Learning nanobody design against a single-strand DNA-binding protein

The target is the single-strand DNA-binding protein from Herbiconiux.

Target sequence: MSTRTITGNLPADPEQITVGSIQITKFRVIENTGDYWRGEWVAHDTPTTHFVEARFELGQNALGSLNKGDAVIVIGAEHTKSWGDDTNRQYGRVLQAHHIGLDLARAKSGTTITTPN

Starting nanobody, with each chain numbered sequentially: QVQLVESGGGLVQTGDSLRLSCAASGRSLGNYDMGWFRQAPGKERELVAAITSDGFQTYYADFAKGRFTISRDNAKNMLYLRMSSLKPEDTAVYYCAAWDVFFFGDPYDYTMYWGQGTQVTVSS

Predicted starting complex, target first:
């Protein structure tokens, strides 16, 4: 388990699931990453997808406040989860959110410029 | 499997405090959200308080806010509920619960483990 801070945009509205009277909000965050090469930003071909869960009051606030396209900052603890039967077990990483904020630096766009100029 | 055993219940008077404990065995609790539920005679089981697997966030039902405190010690595989300012309406069987939720599976997939309960009786 490791603590992470991520930024990006929601590709779809958050969704809620219910577990024995407990409500959990889940959503994805698409983070466009890249590197500087010869002084220019070059975006990676494939954006990083973060899978986020938010519990309790934070979950309810996210469900009521976030929409497709919103730019966010998420701070949380990252976990590895698995599912499926023993012969077809799959694995994924989930960020359990501690804090979620609107990212004013990215509020205008979810589009990554792949080549400057 | 996870096995949960509650302790610390009993008969107390209005205004008293109690601390409930829940000991877990079988597996480490670090991946489980946990909580306390209660059930009074003739009523449905209701959530009292919950805490995330890493302890970072808590939830309290309205009747518990300001009087009850949930906490956990993952190193000892323990969950606690400190109850203060107890009232006759807090009389119930209190259950420890643990659950894990699967983000990528069926959205209804989860495993819910329950203790056998501990009786709390608050006399007027």

Every structure and outcome here is computed, and none is measured.

What does D54N+Q57M+F103K do to the starting binder? In CDR2, D54 hydrogen-bonds to target H98 and Q57 lies against target F56 and L58. In CDR3, F103 covers target K26, F51, E53 and V94.

Result: Predicted affinity decreases sharply. Binder M57 keeps the packing, but N54 loses the hydrogen bond and K103 only grazes target K26 and K81. A positive charge beside two lysines is probably unwelcome.

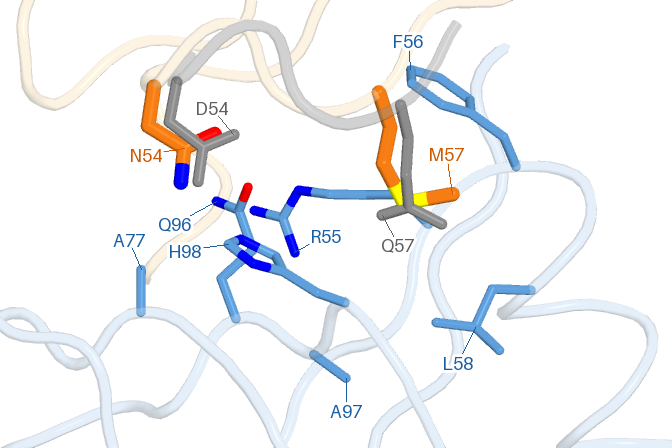
Q57M+D54N near target F56, L58 and H98, with old side chains gray, new ones orange and target residues blue. Throughout, dashed lines are the polar contacts of just the one model drawn; the text follows the consensus of the predictions, so the two can differ.

How does I51P+F56L+Y110F fare? Binder I51 skims target F56, the binder's own F56 rests on target H98 and H99, and Y110 in CDR3 meets target V19.

Result: There is a large decrease in predicted affinity. The mutant cannot be placed reliably, so its contacts are unknown. Proline may distort the start of CDR2.

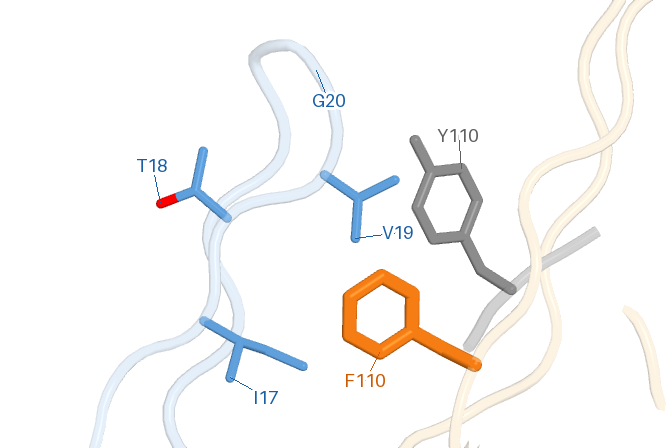
Y110F beside target I17, T18, V19 and G20.

What about T52S+F56Y+Y110P? Binder T52 touches target R55 and F56, binder F56 sits on target H98 and H99, and binder Y110 contacts target V19.

Result: Predicted affinity increases, making this mutant the current lead. Binder S52 hydrogen-bonds to target Q96, and Y56 to target H99, while P110 still meets target V19. The new polar bonds plausibly help, since tyrosine adds one without giving up the ring against target H98.

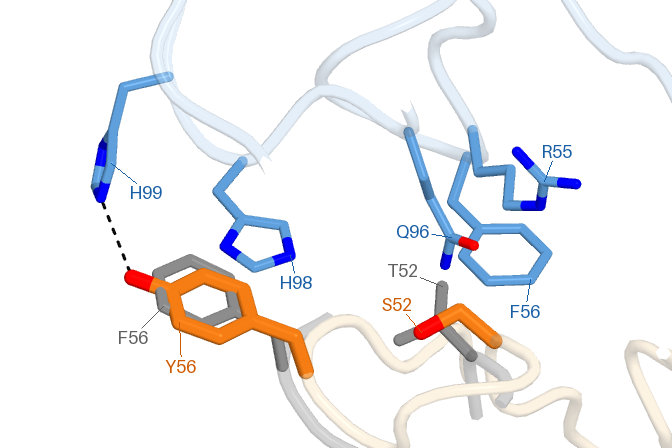
T52S+F56Y with target Q96, H98 and H99.

How does the current lead respond to A50M+F102Q? Binder A50 in CDR2 faces target F56, and F102 in CDR3 leans on target W83.

Result: Predicted affinity decreases. Binder M50 also reaches target I22, which framework residues F37 and L47 no longer touch, and Q102 leaves target W83. The longer methionine may crowd the framework away.

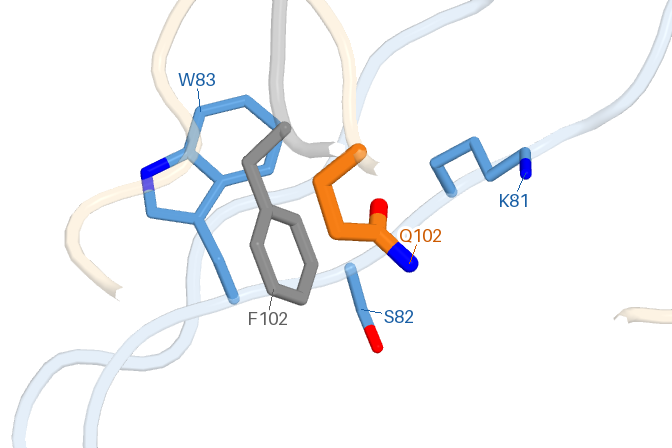
F102Q near target K81, S82 and W83.

What follows from F102I+F104Y? Binder F102 contacts target W83, while F104 nestles among target F51, W83, G92 and V94.

Result: Predicted affinity is about the same, and the current lead stays. Both replacements preserve those contacts, and binder Y104 adds packing and a backbone hydrogen bond at target R93. That bond may merely repay the cost of taking a hydroxyl out of water.

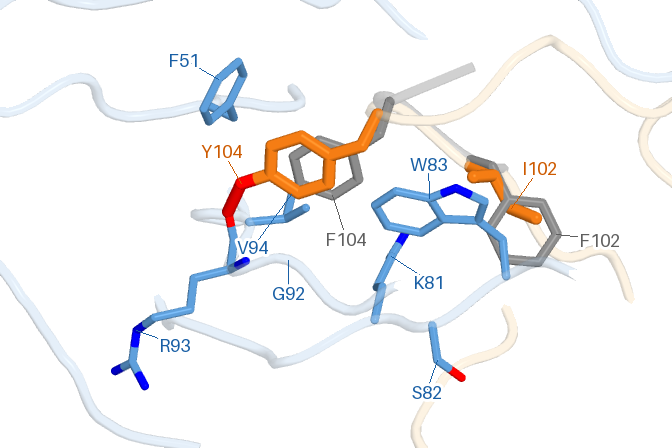
F104Y+F102I among target F51, W83, R93 and V94.

What happens with D54T+P110M? Binder D54 now touches target M1 and hydrogen-bonds to target Q96 and H98, while P110 rests on target V19.

Result: The mutant shows a decrease in predicted affinity. Both positions keep their partners, so their contacts do not explain it. Elsewhere, the backbone of binder V101 loses a hydrogen bond to target K81, which might contribute.

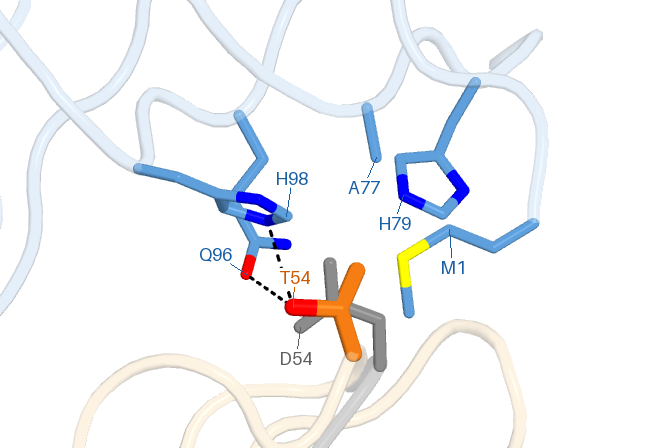
D54T with target M1, Q96 and H98.

Where does T58L+F102Y+F104W take the design? Binder T58 brushes target F56, F102 lies on target W83, and F104 contacts target F51, W83, G92 and V94.

Result: Predicted affinity holds roughly steady, and the changes are not kept. Binder L58 remains peripheral, Y102 has no lasting contact, and W104 settles against target K26, F27, R28 and F51. The loop seems able to rearrange around a larger ring.

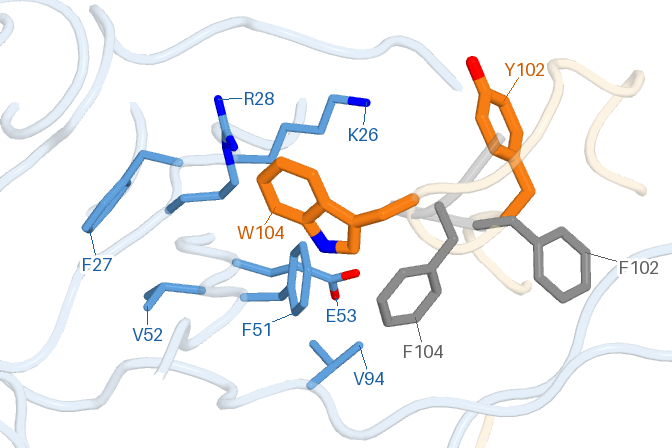
F104W+F102Y near target K26, F27, R28 and F51.

What is the effect of D54G+F103T? Binder D54 bonds to target Q96 and H98. Binder F103 lies along target K26, F27, R28 and F51, its backbone hydrogen-bonded to that lysine.

Result: Predicted affinity decreases steeply. Binder T103 keeps the backbone bond and adds bonds to target E53, but G54 loses contact and Y56 no longer bonds to target H99. The weakened CDR2 network is a likely cause.

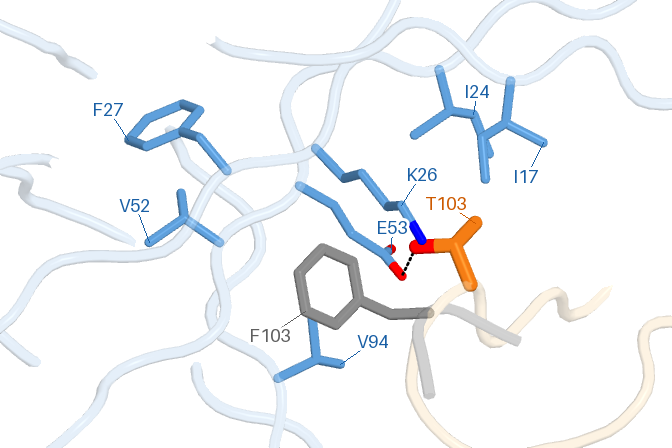
F103T beside target K26, F27 and E53.

And I51Q+D54N+F103W? Binder I51 lightly touches target F56, D54 bonds to target Q96 and H98, and F103 spans target K26, F27, R28 and F51.

Result: A decrease in predicted affinity follows. Binder Q51 stays marginal, N54 loses the bond to target Q96, and W103 retains the packing but not the backbone bond to target K26. Either missing bond could matter.

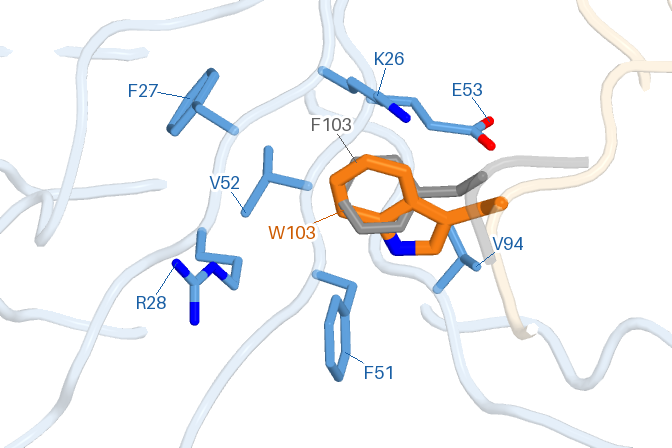
F103W against target K26, R28, F51 and V94.

What comes of F103G+Y108H? Binder F103 covers that same patch around target K26, and Y108, also in CDR3, leans on target I17.

Result: Predicted affinity is essentially unchanged, so the current lead stands. Binder G103 and H108 make only glancing contacts, and F102 and F104 both leave target W83. The contacts do not explain this tolerance, but the ring at binder position 103 appears dispensable.

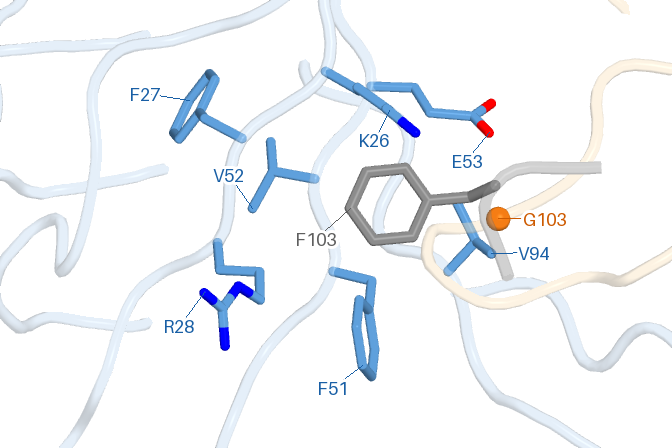
F103G near target K26, F51, E53 and V94.

How does Q57H+P107N compare? Binder Q57 lies against target F56 and L58, while P107 in CDR3 has no consistent partner.

Result: Predicted affinity increases, and both changes enter the current lead. Binder H57 keeps the old contacts, adds target H98 and hydrogen-bonds to its backbone, while N107 reaches target W83. Histidine may suit this spot by being both flat and polar, though either change could be responsible.

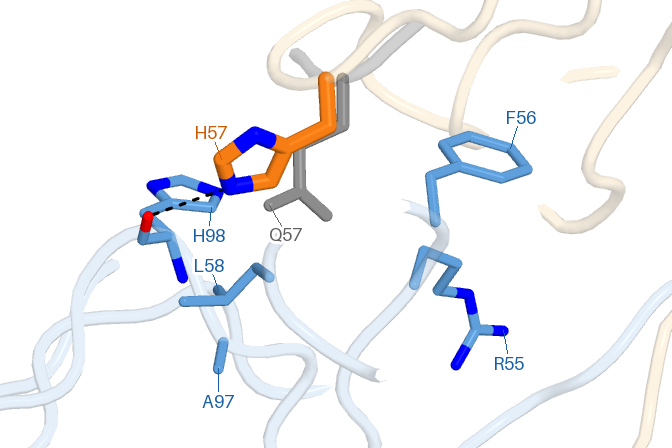
Q57H with target F56, L58 and H98.

What does D100Q+Y108N do? Binder D100 in CDR3 forms a salt bridge with target K81, and Y108 now just skims target I17.

Result: Predicted affinity hardly moves, and the mutant is set aside. The salt bridge disappears and binder N108 finds no stable partner, while F103 regains target F51. The bridge may contribute little, or the packing may compensate.

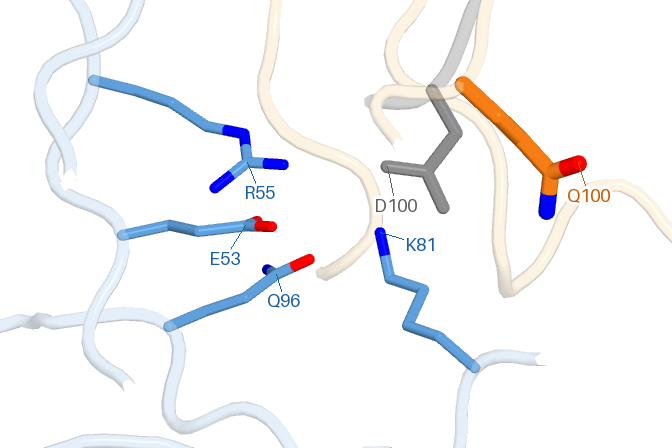
D100Q near target E53, R55 and K81.

How about Y56V+P110N? Binder Y56 rests on target H98 and H99 and hydrogen-bonds to the latter, while P110 now only brushes target V19.

Result: The decrease in predicted affinity is large. Binder N110 contacts target V19, but V56 has no lasting partner. Valine is probably too short to reach the histidines, and it has no hydroxyl to offer.

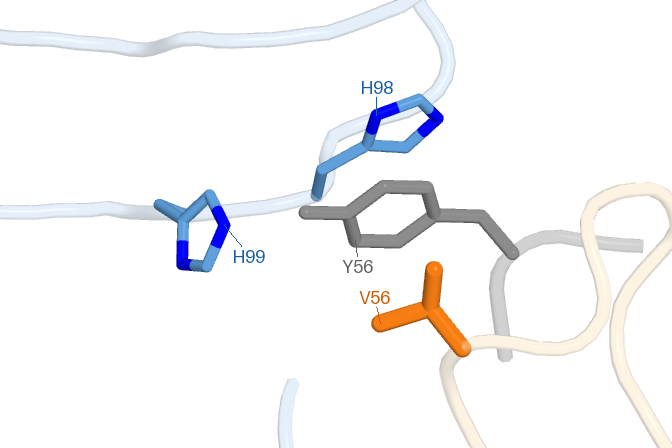
Y56V beside target H98 and H99.

What happens with V101I+F102L+F103G? Binder V101 touches target I17, V19 and I24, F102 meets target K81 and W83, and F103 contacts target I17, K26 and E53.

Result: This mutant increases predicted affinity and becomes the current lead. Binder I101 fits against target I17, I24 and E53, its backbone bonding to target K81. Binder L102 and G103 largely disengage, yet W99 gains target F56 and the G105 backbone bonds to target K26. A less bulky loop tip may let its neighbours settle closer.

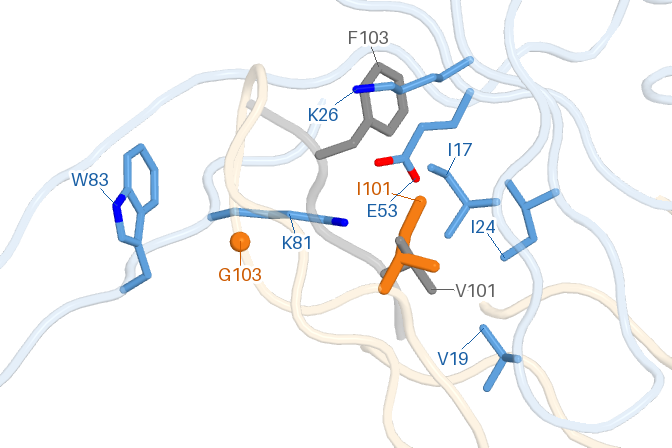
V101I+F103G among target I17, I24, E53 and K81.

What does S52W+G103E+F104L bring? Binder S52 grazes target F56 and Q96, G103 grazes target K81 and W83, and F104 sits among target F51, W83, G92 and V94.

Result: Predicted affinity decreases greatly, and no dependable model of the complex emerges. Tryptophan may overfill its space, or leucine may fit the aromatic patch poorly, but there are no reliable contacts to check.

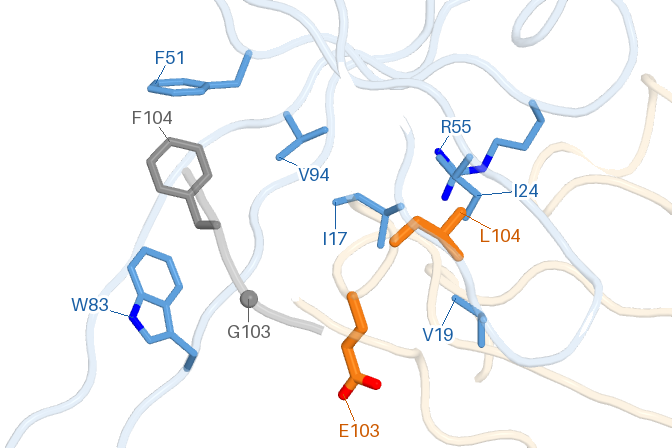
F104L+G103E laid onto the earlier design's pose, near target F51, W83 and V94.

How does D54S+Y56F+D106P fare? Binder D54 bonds to target Q96 and H98, Y56 bonds to target H99, and D106 in CDR3 forms a salt bridge with target K26.

Result: Predicted affinity decreases. Binder S54 loses the bond to target Q96, binder F56 packs without bonding, and P106 gives up the salt bridge. New hydrogen bonds from binder N31 and S53 to target H79 apparently fail to compensate.

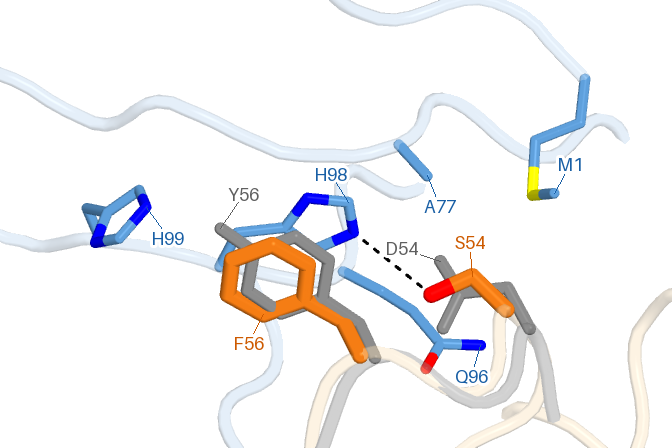
D54S+Y56F with target Q96, H98 and H99.

The best design overall carries T52S+F56Y+Q57H+V101I+F102L+F103G+P107N+Y110P, with a large increase in predicted affinity over the start.

Final sequence: QVQLVESGGGLVQTGDSLRLSCAASGRSLGNYDMGWFRQAPGKERELVAAISSDGYHTYYADFAKGRFTISRDNAKNMLYLRMSSLKPEDTAVYYCAAWDILGFGDNYDPTMYWGQGTQVTVSS

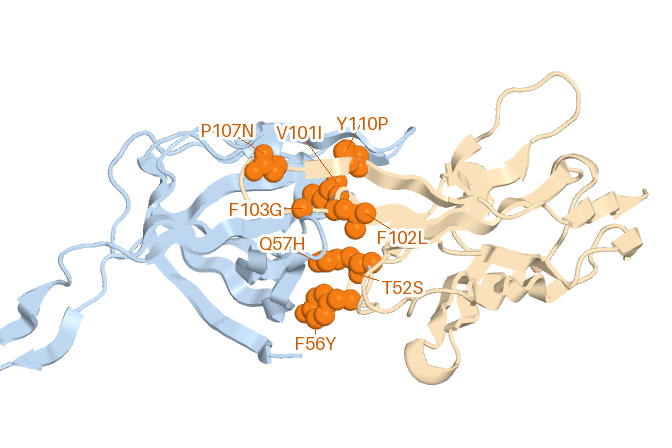
The final complex, with the target pale blue, the binder pale orange and side chains that differ from the start as orange spheres.

The predictions favor a CDR2 that combines packing with hydrogen bonds around target Q96, H98 and H99: aspartate at binder position 54, tyrosine at 56 and histidine at 57, with small residues at 50 and 52. Binder A50, H57 and Y59 share target F56, D33 pairs with target R55, and framework F37 and L47 cover target I22.

In CDR3, they favor hydrophobic W99 and I101 along target I17, V19, I22 and I24, and an aromatic residue at 104 beside target F51. Binder D106 supplies a negative charge for target K26, while positions 102 and 103 need no rings.

They argue against replacing binder D54 or removing the ring at 56, and against bulk at 50 or 52, proline at 51 and charge at 103. Each of these changes comes with others in its mutant, so the individual preferences remain inferences.